The binder covers a mixed surface on a DUF4426 domain-containing protein from Herbaspirillum: a largely hydrophobic helical stretch, a group of strands bearing charged and uncharged side chains, and the loops beside them.

The target sequence is: MLKKNLALAITVLIPSIFQPSFGEELDLGDIKLETSVYKQTGARDAMNRIYIEKVTVKPSRYLNTRSANKINAQLKQLSASFYAKSRQCNTPPKNIPWGYEFELLEATESGDTLTIVFDATSACSGRHSFKKVKRNFSVQTGALIPED

The starting binder, a 77-residue miniprotein, is: MKFSSEEIFFLMVFFFKKLRRESKEALRTGSVEGVERHVRETLEYARENRLEEEERLVRRVGAIVLSELRAEIAAAQ

The predicted pose of the binder on its target:
């Protein structure tokens, strides 16, 4: 990435700082999500961190307990898988930036489908990834709906 | 120590992502302490690693964000 790309990224990111509604508690009308945060920072090194938003759905009159449990098992597997990848980062020098961040980007309900999207950003030892992780769930059954 | 362009890019990506999170917390709590700490720690990291351009950028962005947060917090009180 060149200095031009860094300046452009900063210009785009500043306005998003003042958009407070994503990444916390979401109320989709009849379905509620809760988030909690696992974070780990290096003792000396604020730039070396793991930041994982763990998301659960609450049972309600539109999402029975069995279906909520199925969705939550899938969401827990996503968080755990990302955490496991973060543990594979073996960067000896403490001053080299690294990070693993897994953030709720979007959650929407349309018909019987609950769609949850995470932003998975990682950097370790010159390897990096920007990836959106999308999961579609049936609200009626809690089943993961395959992507096309 | 000399960082690659990619390492510098990700340093800044992670700076901005945490800055966003701390700014949201400041709006919720009415206190900019988390933002100030994050900016200060990032400036210190940049200085220790002789990242002069990044230090200037962090200082400038930090000043802008803190000014806007303080105005917003004051308007909400």
């Amino acid at each position: 990435m060149l200095k031009k790309n860094l300046a452009l990224a900063i210009t785009v990111l500043i306005p998003s700082i003042f958009q407070p509604s994503f990444g916390e508690e979401l109320d989709l009308g009849d379905i509620k999500l809760e988030t909690s945060v696992y974070k780990q920072t290096g003792a000396r090194d604020a730039m070396n961190r793991i930041y994982i938003e763990k998301v659960t759905v609450k049972p309600s009159r539109y999402l029975n307990t069995r279906s909520a449990n199925k969705i939550n098992a899938q969401l827990k597997q996503l968080s755990a898988s990302f955490y496991a990848k973060s543990r594979q980062c073996n960067t000896p020098p403490k001053n080299i930036p690294w990070g693993y961040e897994f953030e709720l980007l979007e959650a929407t309900e349309s018909g019987d489908t609950l769609t949850i999207v995470f932003d998975a950003t990682s950097a370790c030892s010159g390897r990096h990834s920007f990836k959106k992780v999308k999961r579609n769930f049936s609200v009626q059954t809690g089943a993961l709906i395959p992507e096309d | 120590m000399k960082f690659s362009s990619e390492e510098i890019f990700f340093l800044m990506v992670f700076f901005f992502k945490k800055l966003r999170r701390e700014s949201k917390e400041a709006l919720r709590t009415g206190s900019v302490e988390g933002v100030e700490r994050h900016v200060r720690e990032t400036l210190e990291y940049a200085r220790e690693n002789r990242l002069e351009e990044e230090e200037r950028l962090v200082r400038r962005v930090g000043a802008i964000v803190l000014s806007e947060l303080r105005a917003e917090i004051a308007a909400a009180q």

Every structure and outcome here comes from computation, with no assay behind it. Each step makes a few swaps in the binder and is compared with the reference, the best design so far.

Are E6F, R21S and Y45M predicted to hurt or help binding? They hurt badly. In the reference, E6 rests on the target's H128, R21 forms salt bridges with its E101 and E103, and Y45 hydrogen-bonds to its N95 backbone. The replacements lack the charges and the hydroxyl, and the variant has no reliable pose. Any of the three could be responsible.

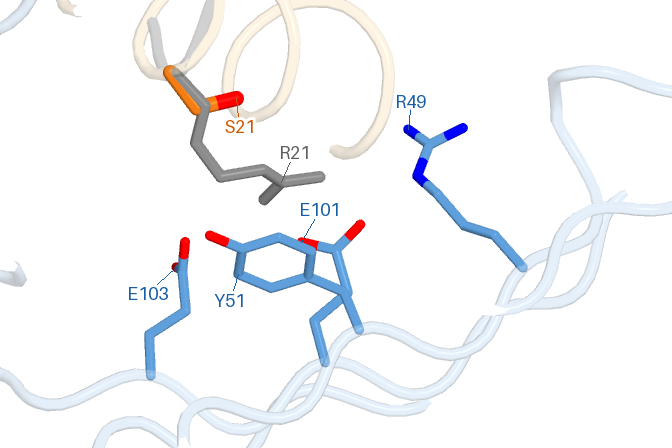
R21S laid onto the earlier pose, with the old side chain gray, the new one orange, and target R49, Y51, E101 and E103 blue. These views use one predicted model apiece and draw its polar contacts as dashes; the description keeps to bonds found in a majority of the models.

Is the forecast for M1E with K17E a help, a hindrance or neither? A major hindrance. M1 only grazes the target, but K17 pairs with the target's E103 and D119, next to its E101. No dependable pose emerges, plausibly because a glutamate among three acids turns attraction into repulsion.

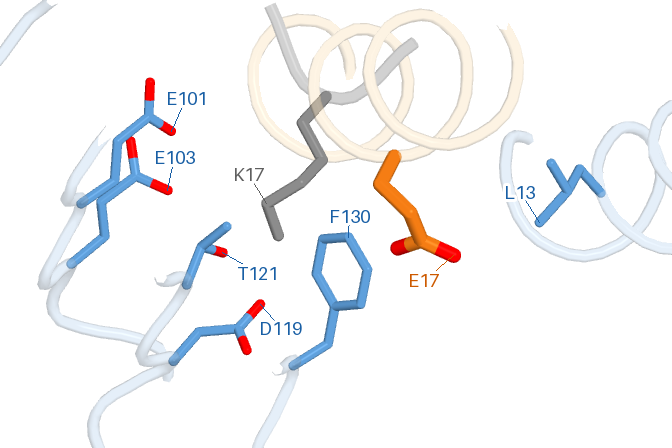
K17E with target E101, E103, D119 and T121.

Do F10V and E68M favour or disfavour predicted binding? They do neither, so the reference stays. Valine keeps F10's contacts with the target's A123 and H128 but loses its T121. On the binder's third helix, M68 retains the target's F18 and adds its I14. A smaller hydrophobe at 10 seems tolerable, though the methionine could be masking a cost.

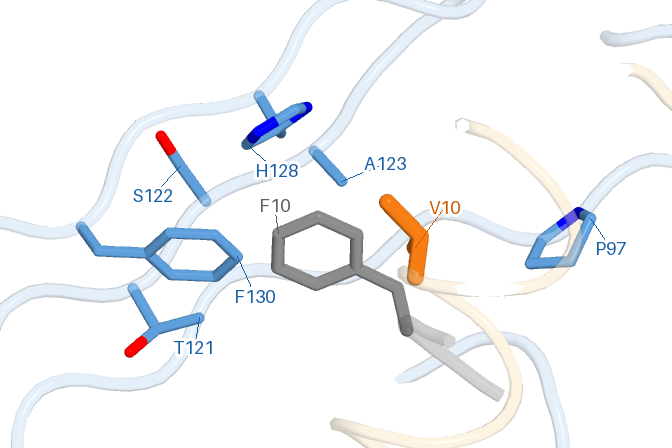
F10V with target T121, A123 and H128.

What affinity change is expected from V13L, F14I and L69F? A decrease. V13 and L69 are marginal contacts, whereas F14 spreads across the target's G99, E101, T121 and A123. Isoleucine branches near the backbone and may cover that strand surface poorly, but the pose is too uncertain to tell.

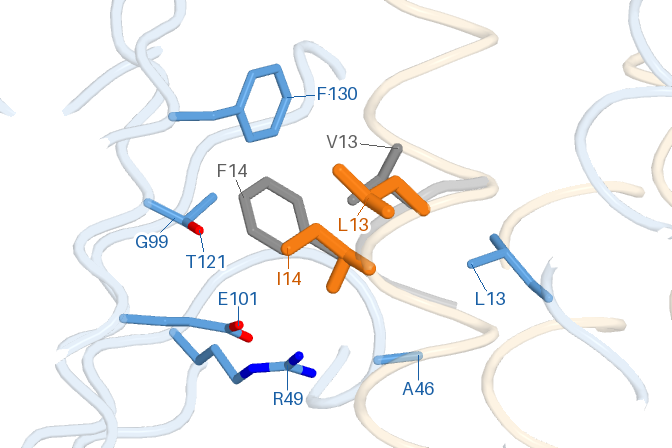
F14I and V13L with target L13, R49, G99, E101 and T121.

Would F16I with R21W be expected to raise or lower binding? Lower it, and sharply. F16 normally lies against I10 and L13 of the target's helix. Isoleucine is still greasy, while tryptophan cannot replace R21's salt bridges. That makes the lost charge a suspect, although no trustworthy pose is available to check.

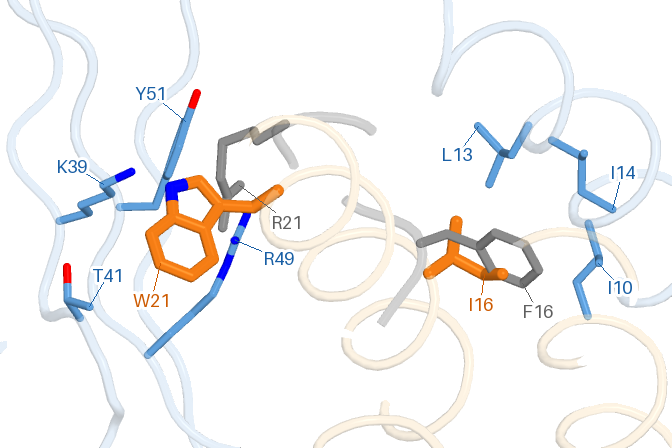
R21W and F16I with target I10, L13, R49 and Y51.

Do L11P, R21V and Y45P hurt or help in the model? They hurt a great deal. L11 normally touches the target's P97, and Y45 its M47 and N95. Two prolines now sit in binder helices, where they remove backbone hydrogen bonds, and R21's charge is gone again. Either problem could explain the lack of a credible pose.

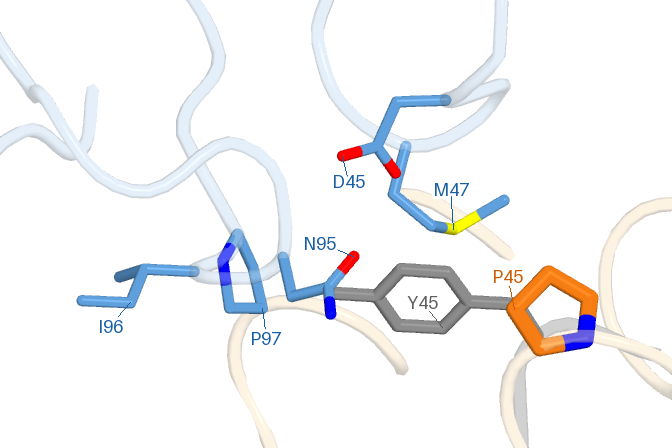
Y45P laid onto the earlier pose, with target M47, N95 and P97.

What is the computed verdict on E7V, F9W and K24E? A hindrance. Position 7 shifts from the target's I96 to its P97, W9 settles against its N5, and E24 touches its S21 where lysine only skimmed the loop. Meanwhile the binder's F10 loses the target's A123. With several contacts gained, the structure offers no clear reason for the decline.

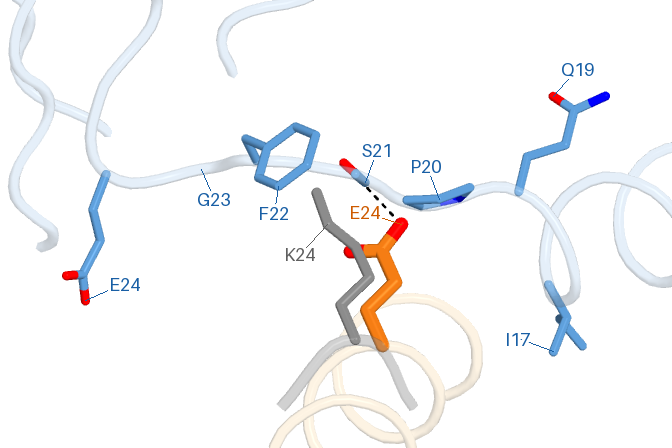
K24E with target Q19, P20 and S21.

Is binding predicted to be favoured by F10Q, F14I and K17Y? It is strongly disfavoured. All three line one face of the binder's first helix, against the target's strands. Two aromatic rings and the lysine's salt bridges go at once, probably too much for that face to lose, and the pose becomes unreliable.

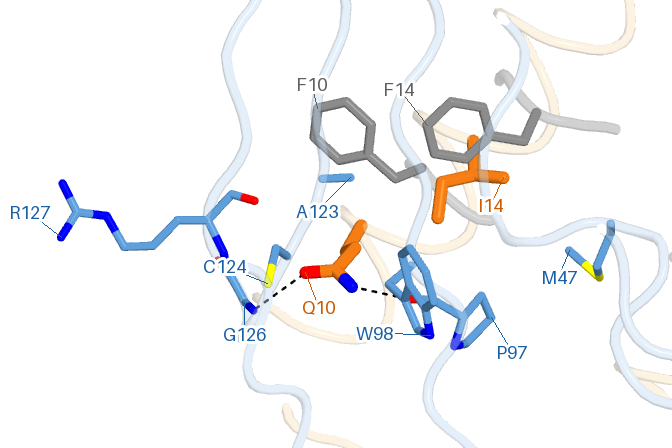
F14I and F10Q with target M47, P97, W98 and A123.

How is affinity expected to change with F3Y and F9Q? It decreases. F3, in the binder's opening loop, lies along the target's N95, I96 and P97. Tyrosine adds a hydrogen bond to the N95 backbone but lets go of I96, and Q9 loses even F9's faint touch on the target's N5. The new bond may not repay the lost hydrophobic contact.

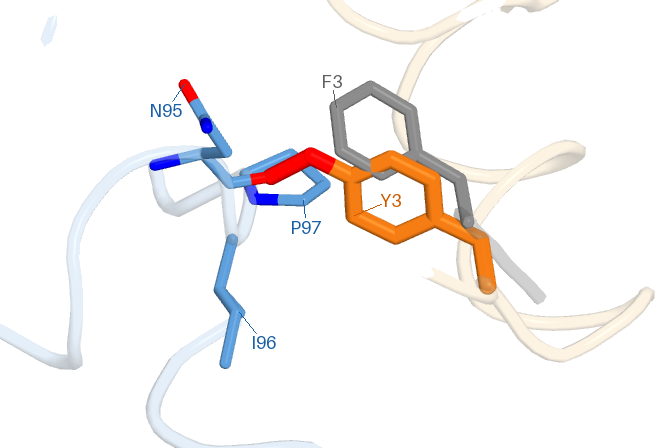
F3Y with target N95, I96 and P97.

Are L11F and E68S predicted to raise or lower binding? Raise it, most likely, and this design becomes the reference. The partners stay the same: the target's P97 for position 11 and its F18 for position 68. An aromatic ring often stacks well on proline, and serine removes a charge beside a hydrophobic residue, but the contacts do not show which matters.

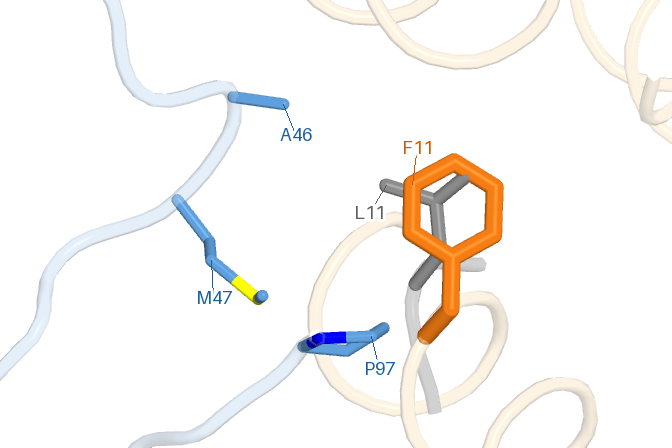
L11F with target A46, M47 and P97.

Should F16I, R21I and L57I hurt or help modelled binding? They hurt severely. In the reference, F16 touches the target's A9 and L13, L57 its L6, and R21 still bridges its E101 and E103. No convincing pose survives. Each R21 replacement so far has gone this way, though always alongside other swaps.

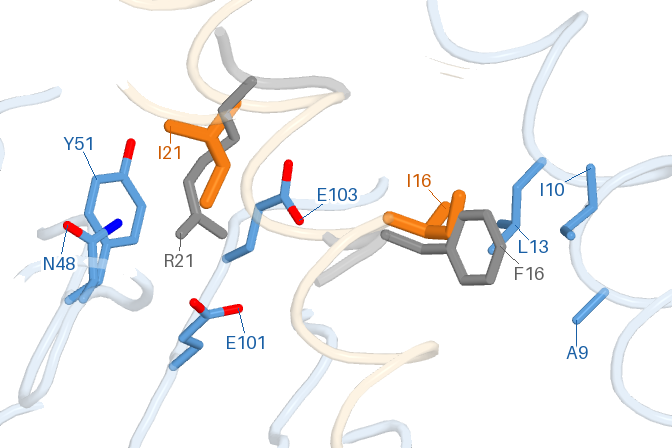
R21I and F16I with target A9, L13, Y51, E101 and E103.

Are L27F and L57D a predicted help or hindrance? Neither, really, and the reference stands. L27's contact with the target's F18 and L57's with its L6 both disappear, while the binder's E53 regains a salt bridge to the target's K3. These two leucine contacts look dispensable.

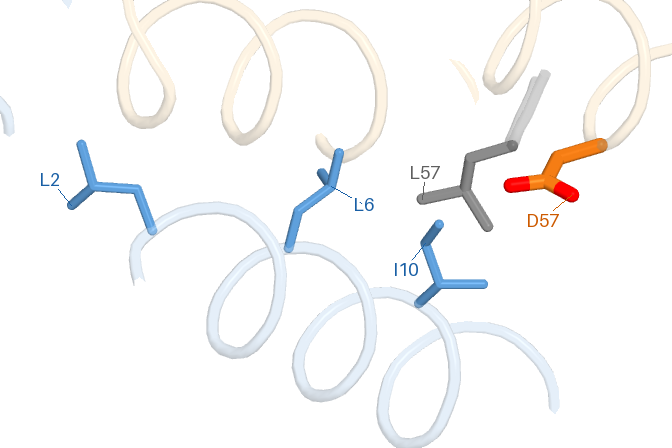
L57D with target L2, L6 and I10.

Does the model favour or disfavour V61I with S68R? It does neither, and the swaps are dropped. The larger I61 reaches the target's I14, where valine has no steady partner in the reference, and R68 keeps its F18. Binder contacts with the target's I17 are reshuffled. Position 68 appears to accept very different side chains.

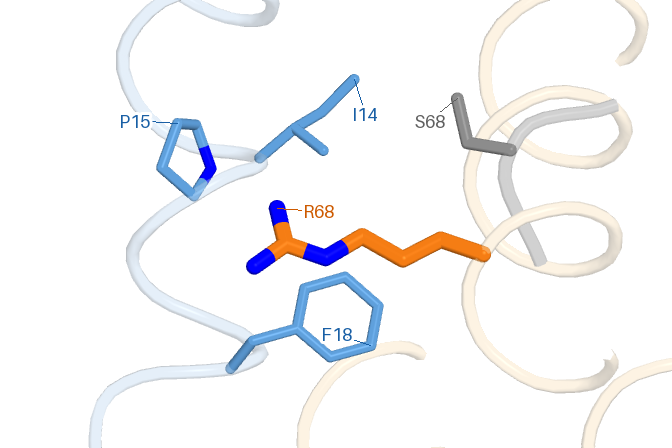
S68R with target I14, P15 and F18.

What is the expected affinity change for F16Y with L69A? None to speak of, so the reference holds. Tyrosine keeps the target's L13 and trades its A9 for I10, while alanine gives up a glancing contact with its I17. Keeping the ring at 16 presumably preserves the fit against the helix.

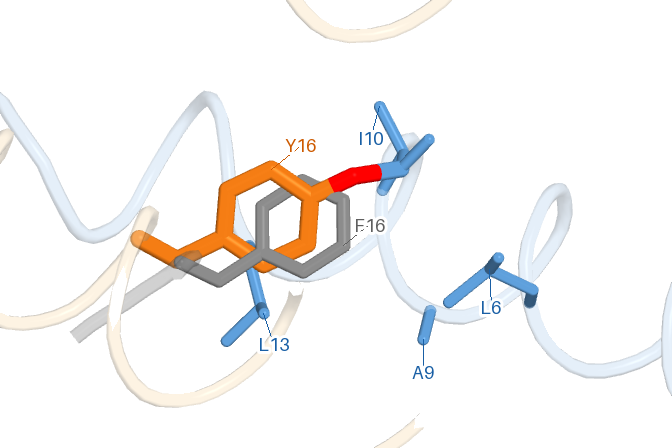
F16Y with target A9, I10 and L13.

Would E7D, F14M and K24R be expected to raise or lower binding? Raise it, and all three enter the reference. D7 leaves the target's I96 to hydrogen-bond with its H128. M14 covers less than phenylalanine, touching the target's R49 and E101 and making a backbone hydrogen bond to R49. Where K24 merely touches the target's S21, arginine hydrogen-bonds to the backbone of S16, Q19 and P20, a job suited to its several donors. The binder's F10 also gains the target's P97 and W98, while F11 loses P97. The credit cannot be divided among the swaps.

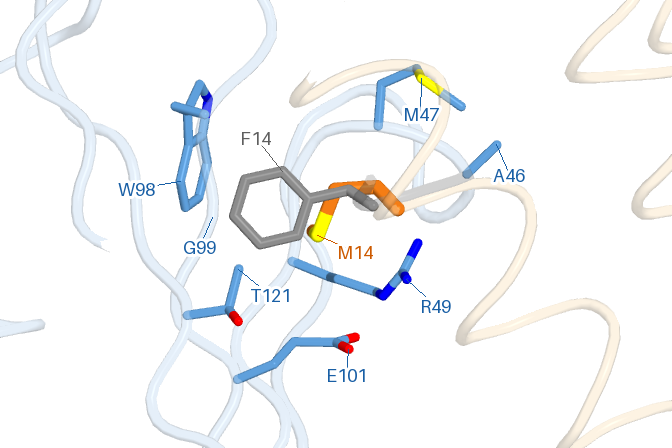
F14M with target M47, R49, G99, E101 and T121.

Are F3R, F10S and K17A predicted to hurt or help? They hurt greatly. R3 loses the target's N95–P97 loop, and A17 cannot form salt bridges with its E103 and D119. F10's broad packing, which includes the target's P97, W98, A123 and F130, gives way to serine hydrogen bonds with its H128 and G126 backbone. The binder shifts, suggesting that these bonds are a poor substitute for the missing packing and charge.

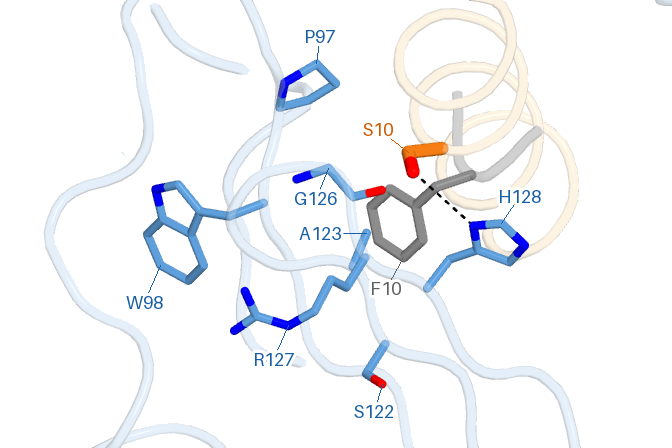
F10S with target P97, W98, A123, G126 and H128.

What verdict does the model give F3R with R24K? A large hindrance. R3 hydrogen-bonds to the target's N95 backbone but lacks phenylalanine's packing along that loop. Going back to lysine at 24 keeps the charge and the touch on the target's S21, yet loses the backbone hydrogen bonds. Both losses are plausible causes, and the second suggests that charge alone is not what this loop needs.

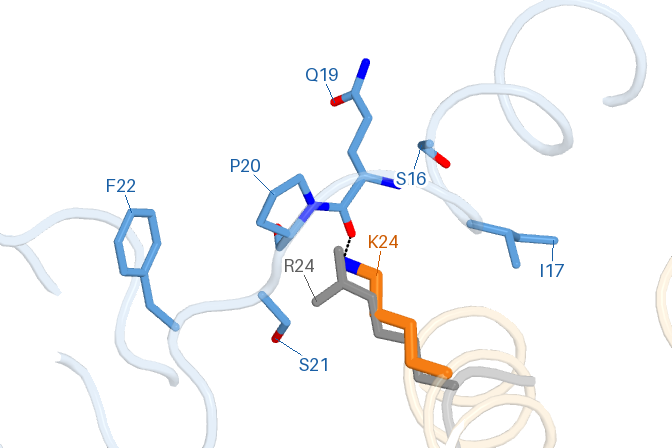
R24K with target S16, Q19, P20 and S21.

Do F3L and N49E favour or disfavour predicted binding? They favour it, and both are kept. L3 touches only the target's I96, giving up N95 and P97. On the binder's second helix, E49 hydrogen-bonds to the target's N95, which the shorter asparagine hardly reaches, and the binder's M1 adds a backbone hydrogen bond there. The loop may do well with a hydrophobe on I96 and polar partners for N95, though neither swap is tested alone.

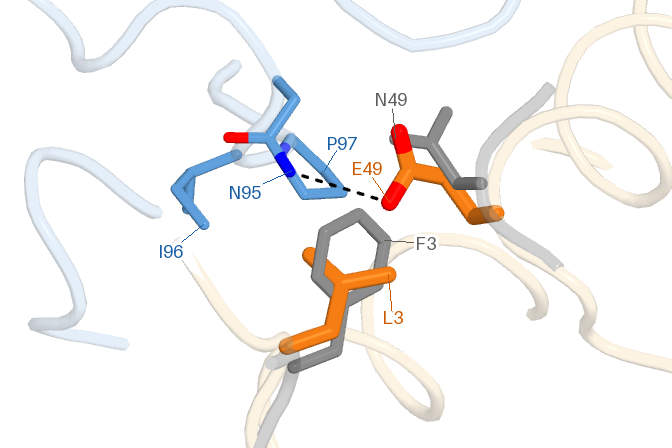
F3L and N49E with target N95, I96 and P97.

That design is the best overall. It carries F3L, E7D, L11F, F14M, K24R, N49E and E68S, has a confidently modelled interface, and is predicted to bind far better than the start.

Its sequence is: MKLSSEDIFFFMVMFFKKLRRESREALRTGSVEGVERHVRETLEYAREERLEEEERLVRRVGAIVLSSLRAEIAAAQ

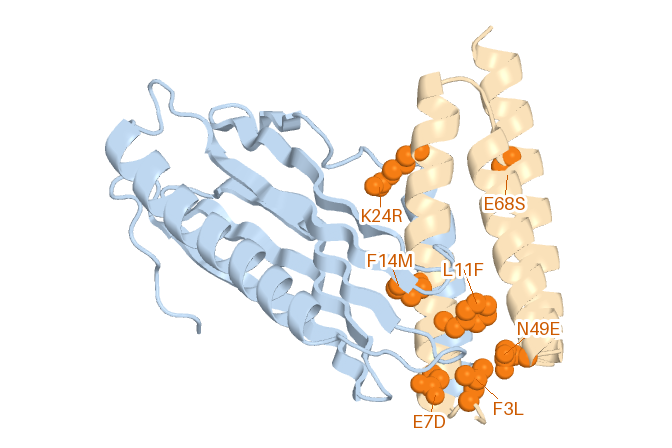
The final complex, with the target pale blue, the binder pale orange and the changed side chains as orange spheres.

So what does this target want? With the caution that swaps always come in groups, the predictions favor a first helix that brings positive charge to the acidic strands: K17 for the target's E103 and D119, and R21 for its E101 and E103. Every variant that replaces either fares far worse. They also favor a hydrophobe at binder position 10, where phenylalanine packs widely, valine is tolerated, and glutamine and serine appear only in much poorer designs. Methionine or phenylalanine suits 14, and an aromatic ring suits 16, against the target's helix.

Around that core, the predictions favor arginine at 24 for the target's backbone near S16, aspartate at 7 for its H128, and phenylalanine at 11. The target's N95–P97 loop is best served by leucine at 3, tyrosine at 45 and glutamate at 49. Binder positions 27, 57, 61, 68 and 69 look more forgiving. The changes to avoid are losing the charge at 17 or 21, polar residues at 10, arginine at 3, isoleucine at 14 or 16, and prolines within the helices.